The target is a metal/formaldehyde-sensitive transcriptional repressor from Acinetobacter.

Target sequence: MRSKSTLTRVRRIEGQINAIQSRLADSDATCTEILQQVAAVDGAVNGLMRHLIESYLKERVFANTEESDPEKLEEFLTLCKRYL

Starting minibinder sequence: MSPAEREVRLLRAVFDLFERVAAQMEPILRELEAGDDPSARELVAILRRARRRKRRRLVRLVRAAERRRRRS

The two are predicted to dock like this:
Amino acid sequence: MRSKSTLTRVRRIEGQINAIQSRLADSDATCTEILQQVAAVDGAVNGLMRHLIESYLKERVFANTEESDPEKLEEFLTLCKRYL
Amino acid sequence: MSPAEREVRLLRAVFDLFERVAAQMEPILRELEAGDDPSARELVAILRRARRRKRRRLVRLVRAAERRRRRS
Repeated sequence: MRSKSTLTRVRRIEGQINAIQSRLADSDATCTEILQQVAAVDGAVNGLMRHLIESYLKERVFANTEESDPEKLEEFLTLCKRYL
Repeated sequence: MSPAEREVRLLRAVFDLFERVAAQMEPILRELEAGDDPSARELVAILRRARRRKRRRLVRLVRAAERRRRRS
């Protein structure tokens, strides 16, 4: 997991969490504002997990042509979408 | 490393990412829950249930990959 996109997404999630913690310390922050930020973090985590799985599949397909069957790749991605 | 072993390590890493973020978010959820806002308590409960469901799904994926590795 060495892609620039992965590191960028992790740093973004860390920044989002730090921002929420700072807003919690701010007396004029509303519950709705904070909860929207929490939901955004949840979405970012889901996206990162999906990105990691997709990056693995691209690497596997590139490294092993026998396992490059597009139907198997699509099936695996469908399972990931169903369970993630 | 075999493809089956790579799959297990990947899914375990995905699970670890999920768990680490959940742990960082827990103090935030506790602070929101500690207030007297019933809407905040309800939403925190919804978020925790969704997290538990996702966790169970990830565990199933990891276990399935581990079974595939043993058969490979």

Every structure and binding outcome described here was predicted computationally, and none was measured.

The first variant of the binder was E31->G + L58->V + L61->R. On helix 1, E31 lay against target L24; on helix 2, L58 touched target L84, and L61 touched target Y83 and L84. Predicted affinity was much lower, so the starting sequence remained the working design. The variant could not be placed reliably. Trimming side chains and putting a charge into a hydrophobic contact could both have contributed.

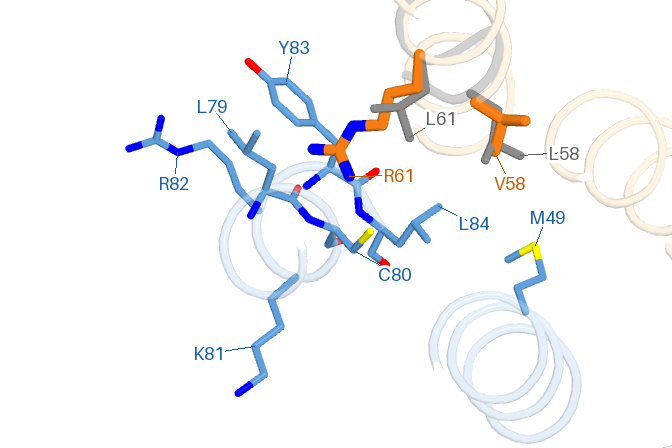
L61->R and L58->V near target Y83 and L84, with the variant laid onto the earlier pose, old side chains gray, new ones orange and target residues blue. Throughout, dashed lines are the polar contacts of just the one model drawn; the text counts only contacts that most of the models share.

R51->H changed a helix 2 residue that had no steady contact with the target. Predicted affinity came out lower. No dependable pose emerged, and the contacts do not explain the loss.

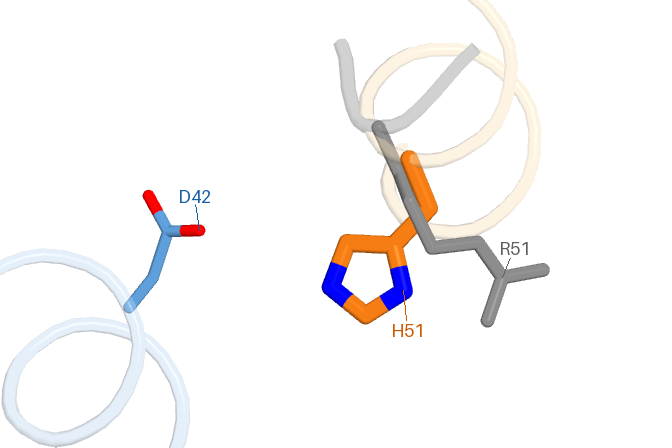
R51->H, shown with target D42.

In L10->F + L43->Q, the first leucine had rested on target I53 and Y56, and the second on target L35. Predicted affinity was higher, and this became the working design. Binder F10 kept both partners and added target L52, while Q43 still touched target L35. Binder P3 lost its backbone hydrogen bond to target Y56, and R6 its packing there. The broader aromatic ring probably covered this hydrophobic patch better, though neither edit was tested alone.

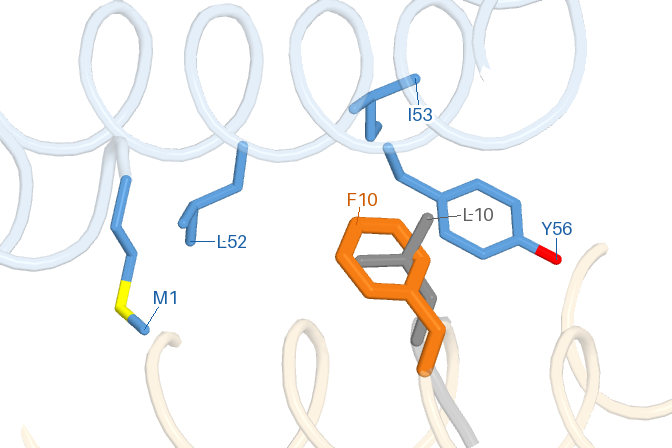
L10->F beside target L52, I53 and Y56.

A50->M lengthened a helix 2 side chain with no regular partner on the target. Predicted affinity was essentially unchanged, and the edit was not kept. The methionine found no steady partner either, which likely explains the indifference.

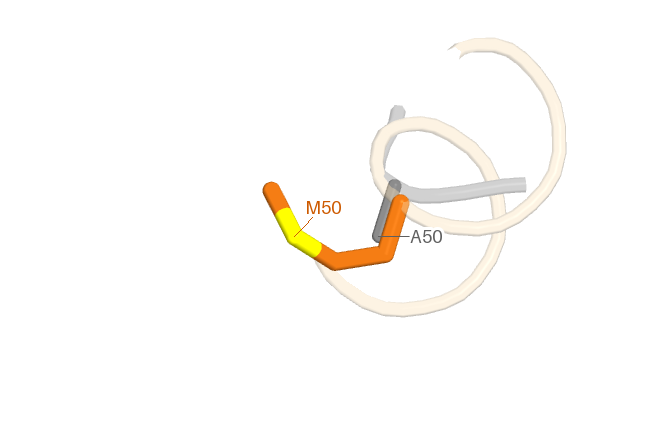
A50->M, with no target residue close enough to draw.

Next came I28->M + Q43->E. Binder I28 sat among target I20, Q21 and L24, and Q43 leaned on target L35. The pair gave lower predicted affinity. With the pose uncertain, I can only suggest that flexible methionine fitted less well than branched isoleucine, or that a charge was unwelcome beside the target's leucine.

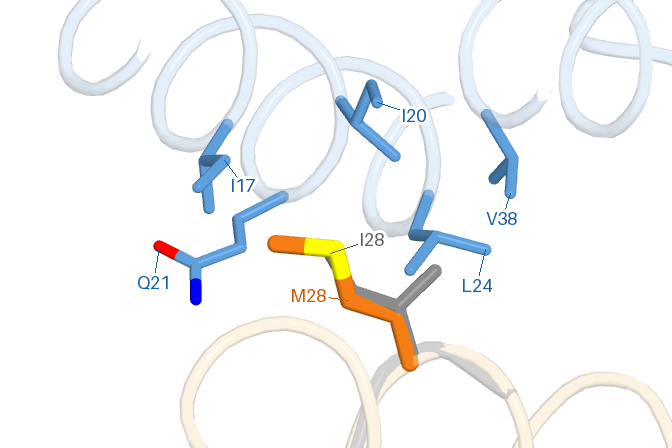
I28->M near target I20, Q21 and L24, with the variant laid onto the earlier pose.

F10->R + E31->I replaced the ring on target L52, I53 and Y56 and the glutamate on target L24. Predicted affinity was lower than the working design's. Binder R10 kept target Y56 and formed a salt bridge with target E59, but left the two aliphatic residues; I31 still met target L24. Elsewhere, binder L47 gained target D42 and V21 lost target I13. The salt bridge apparently did not repay the lost packing.

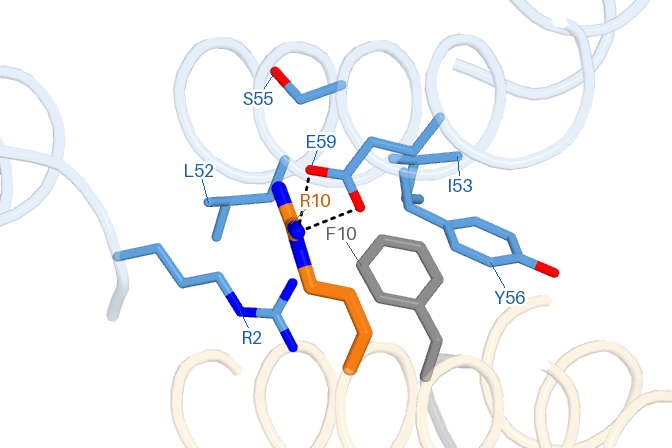
F10->R with target L52, I53, Y56 and E59.

L17->R + V21->A + R57->N involved both helices. Binder L17 had touched target L48, V21 had touched target I13 and V45, and R57 had lain on target Y83 while hydrogen-bonding to the backbone of target R82. Predicted affinity dropped sharply, and the complex could not be modelled with confidence. A charge in helix 1's hydrophobic face is a plausible cause, as is the shortening of the other two side chains.

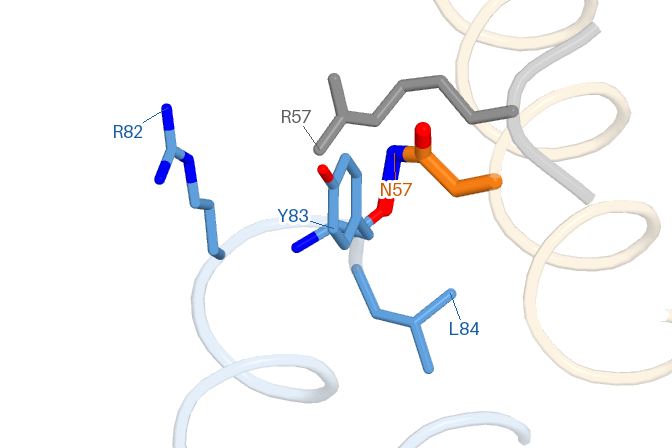
R57->N near target R82, Y83 and L84.

K54->F removed a lysine that packed against target N46 and hydrogen-bonded to it. This single edit left predicted affinity far lower. There was no trustworthy pose to inspect, but phenylalanine cannot supply that hydrogen bond, and its rigid ring may have been hard to accommodate.

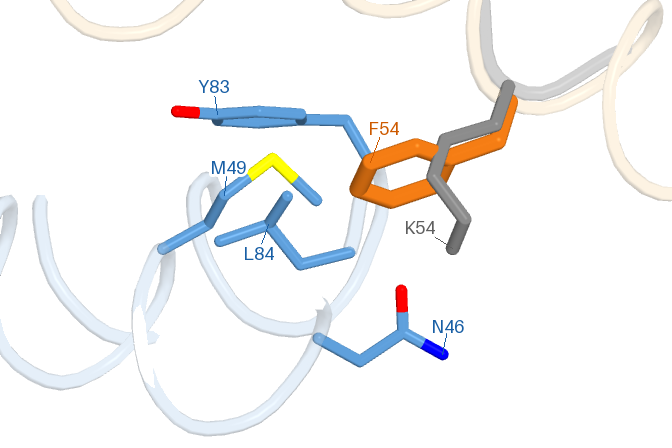
K54->F near target N46 and M49, with the variant laid onto the earlier pose.

With R6->H + F10->M, the outgoing arginine only grazed target Y56, whereas the phenylalanine covered target L52, I53 and Y56. The variant had lower predicted affinity. Binder H6 made no steady contact and M10 reached only target Y56, suggesting that a slender hydrophobic chain could not stand in for the ring.

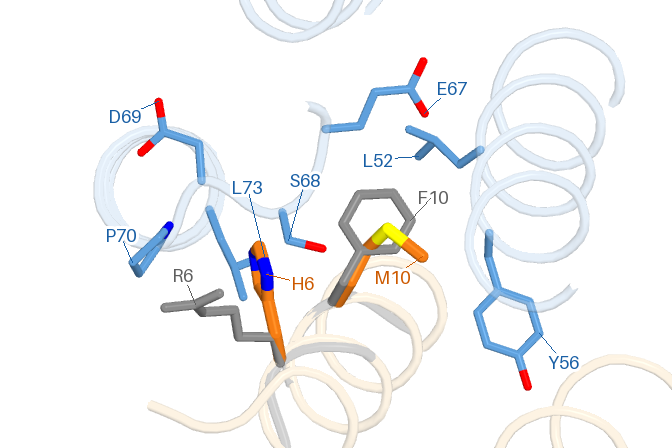
F10->M and R6->H near target L52 and Y56, with the old binder laid onto the new pose.

F10->M + I28->T + R57->F altered that same ring, the isoleucine on target I20, Q21 and L24, and the arginine on target R82 and Y83. Predicted affinity was lower here too. Binder M10 held only target Y56, T28 held only target L24, and F57 had no steady partner. Other contacts shifted in both directions, but thinner packing at the edited sites seems the likeliest cause.

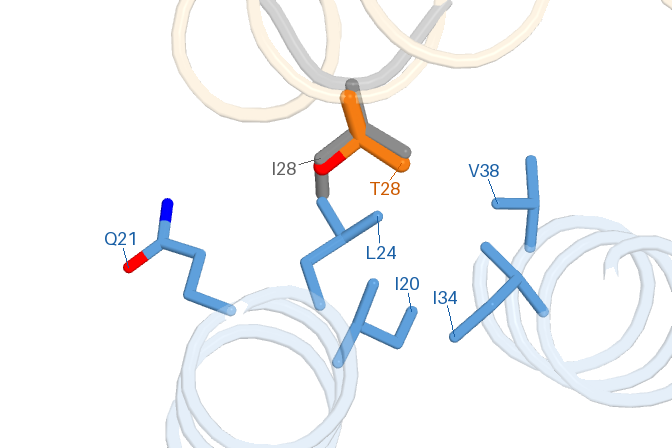
I28->T near target I20, Q21 and L24, with the old binder laid onto the new pose.

Of the residues changed in R20->Y + Q24->R + A50->M, only Q24 had a steady contact, with target I17. Predicted affinity was much higher, and all three edits entered the working design. Binder Y20 lay against target E14 and hydrogen-bonded to it. Binder R24 kept target I17 while adding a salt bridge to target E14 and hydrogen bonds to target N18 and Q21. Arginine suits such a site because its stem can pack while its tip reaches polar partners. Binder M50 still had no steady contact and had been neutral alone, so the gain probably came from the other two edits, in unknown shares.

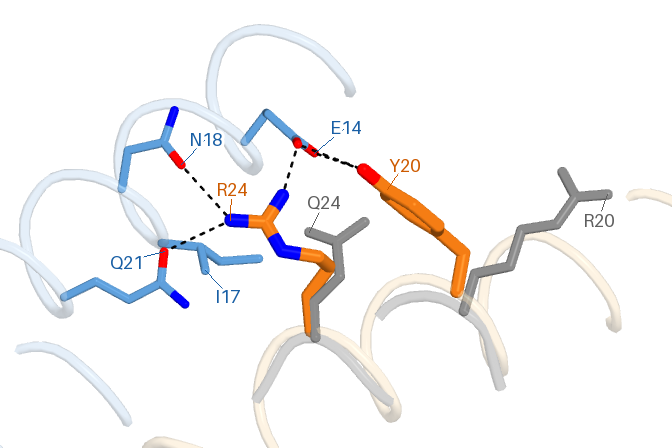
Q24->R and R20->Y with target E14, I17, N18 and Q21.

V14->W + F18->M + V21->M reshaped the middle of helix 1, where V14 and F18 met target M49 and V21 met target I13 and V45. The result was a far lower predicted affinity. Binder W14 reached target M49, I53, C80 and Y83, M18 kept target M49, and M21 kept only target I13. Binder D37 gained target C31, but E7 lost target Y56 and L58 lost target M49. Despite tryptophan's extra contacts, the added bulk may have disturbed how the helices seated.

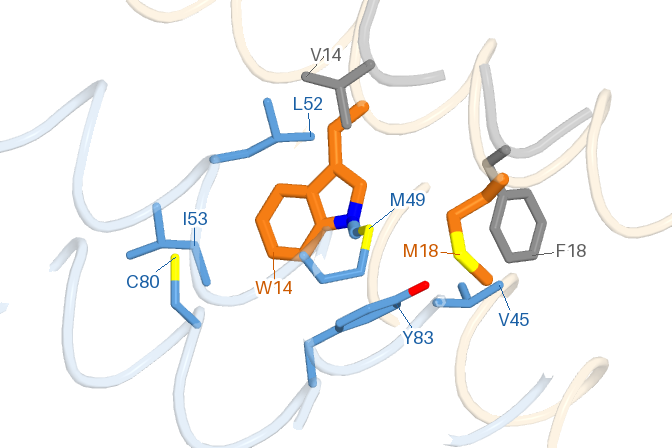
V14->W and F18->M among target M49, I53, C80 and Y83.

M25->L exchanged a methionine lying on target I17, V38 and V41. Predicted affinity rose, and the edit joined the working design. The leucine kept just the two valines, yet contacts appeared far away: binder E7 hydrogen-bonded to target Y83, L11 packed against that ring, and R57 bonded to the backbone of target L84. Binder L58 let go of target M49. Perhaps the more compact side chain let the whole binder settle better.

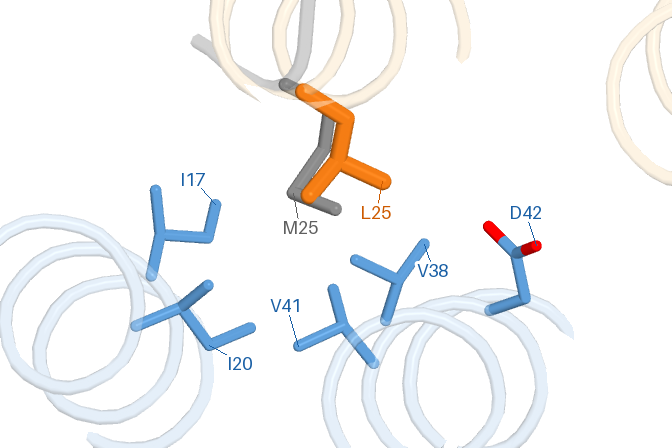
M25->L beside target I17, V38 and V41.

Before E31->L + A40->Q, the glutamate rested on target L24 and the alanine on target C31. Predicted affinity fell steeply. Binder L31 only brushed target L24, while Q40 kept target C31; L11 lost target Y83, and I28 lost target Q21. Those losses hint at a shifted binder, though either edit could have been responsible.

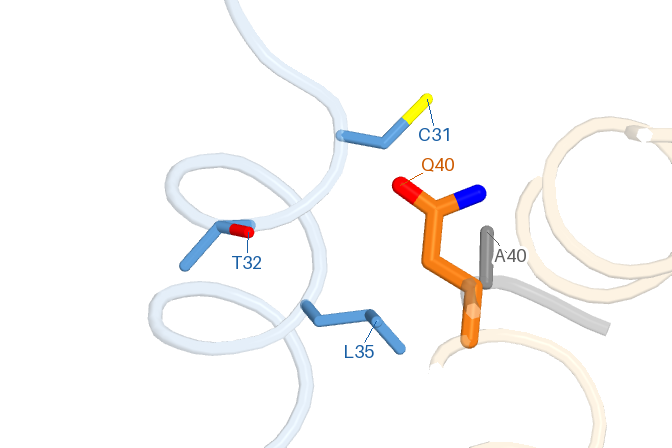
A40->Q near target C31, T32 and L35.

L25->D + I28->V changed the leucine on target V38 and V41 and the isoleucine on target I20, Q21 and L24. Much lower predicted affinity followed, without a reliable pose. Burying a carboxylate against valines is costly and probably mattered, and the smaller residue at binder position 28 may have added to the loss.

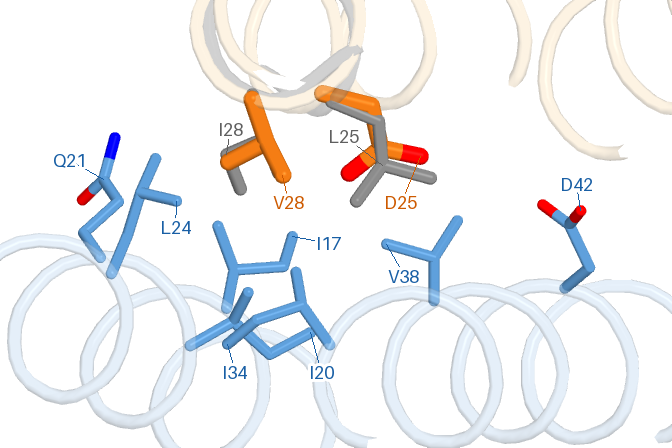
I28->V and L25->D near target I20, L24 and V38, with the variant laid onto the earlier pose.

In Y20->D + R24->E + E31->Q, the tyrosine had engaged target E14, the arginine target E14, I17, N18 and Q21, and the glutamate target L24. Predicted affinity was far below that of the working design. Binder D20 had no steady contact, E24 retained only target I17, and Q31 scarcely reached target L24; more distant contacts also rearranged. The polar network was gone, and the two new acids were likely repelled by target E14.

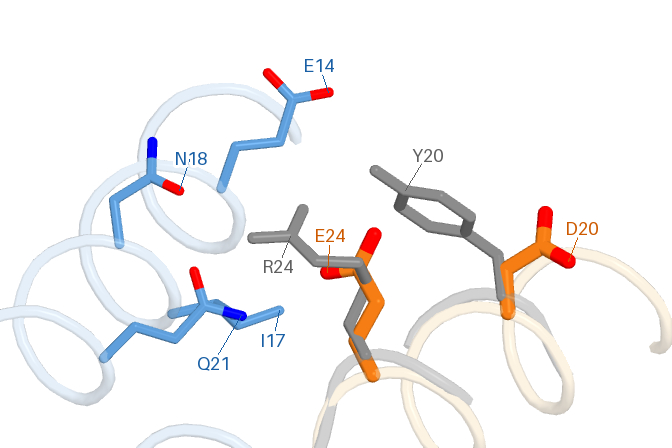
R24->E and Y20->D with target E14, I17, N18 and Q21.

E7->I + F10->L + A40->M replaced a glutamate that touched target Y56, formed a salt bridge with target R60 and hydrogen-bonded to target Y83. It also changed the ring on target L52, I53 and Y56 and the alanine on target C31. Predicted affinity was much lower. Binder I7 met target Y56 and F76, L10 missed target L52, and M40 added target L35. Binder R6 came close to the like-charged target R60, while L11, R57 and R68 lost contacts at target Y83 and L84. The new hydrophobic contacts presumably could not offset the lost polar bonds and aromatic ring.

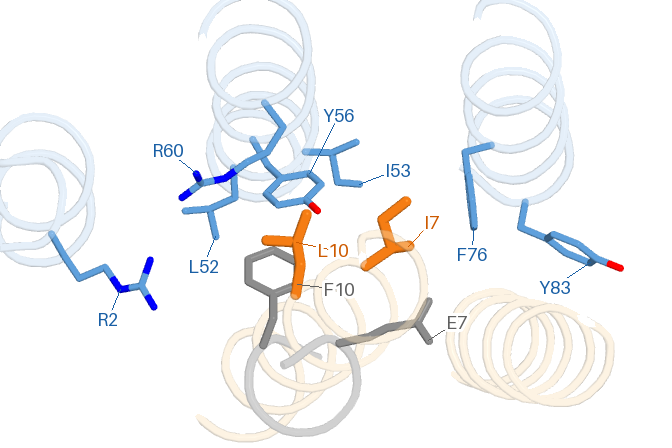
F10->L and E7->I near target L52, Y56, R60, F76 and Y83.

L25->W + R68->I made one edit in each helix. Binder L25 had been seated on target V38 and V41, and binder R68 had hydrogen-bonded to target Y83 while lying near the positive charge of target R82. Predicted affinity came out far lower, and the working design stayed as it was. No pose was certain enough to show the new contacts. Tryptophan may have been too large for the space beside the valines, and any relief from charge repulsion at binder position 68 would have come at the cost of the hydrogen bond.

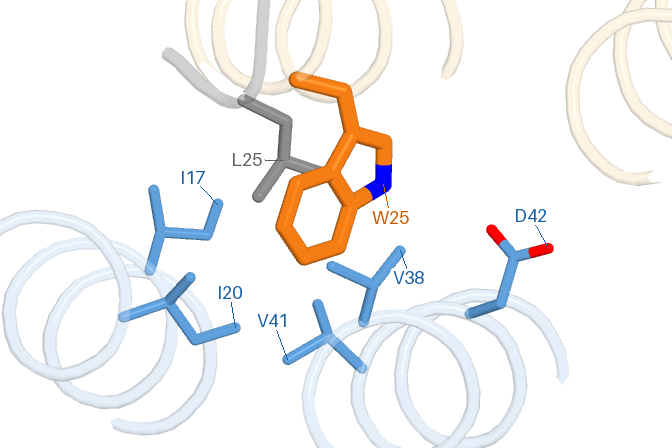
L25->W near target I17, I20, V38, V41 and D42.

The best design overall was the one reached with M25->L. It carried L10->F + R20->Y + Q24->R + M25->L + L43->Q + A50->M, with a confidently modelled interface and much higher predicted affinity than the start.

Final sequence: MSPAEREVRFLRAVFDLFEYVAARLEPILRELEAGDDPSAREQVAILRRMRRRKRRRLVRLVRAAERRRRRS

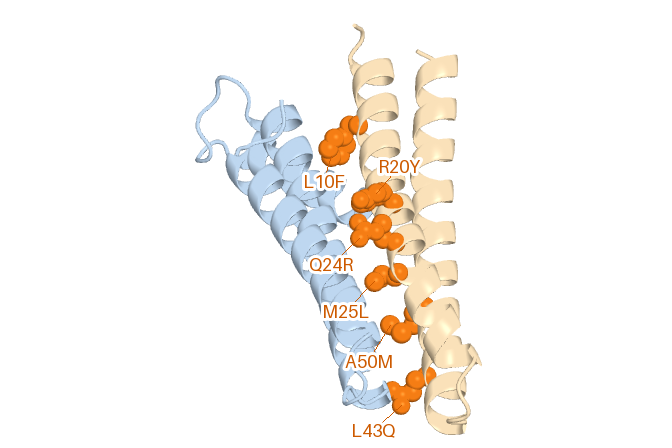
The whole final complex, with the target pale blue, the binder pale orange and side chains that differ from the start as orange spheres.

Against this target, the predictions favored a closely fitted hydrophobic stripe along binder helix 1. That meant phenylalanine at position 10 for target L52, I53 and Y56, leucine at 25 for target V38 and V41, and isoleucine at 28 for target I20, Q21 and L24. Between them, binder V14, L17, F18 and V21 covered target V45, L48 and M49.

Around the stripe, they favored matched polar partners: binder Y20 and R24 for target E14 and its neighbors, E7 for target R60 and Y83, K54 for target N46, and R57 for the backbone at the target's C-terminus. Single edits supported binder L25 and K54 directly, while the other preferences were inferred from combined edits. Every variant that replaced binder E31 or A40 had lower predicted affinity, though neither was changed alone. The predictions argued against charges or oversized rings within the stripe, acids facing target E14, and trading a hydrogen-bonding side chain for a hydrophobic one.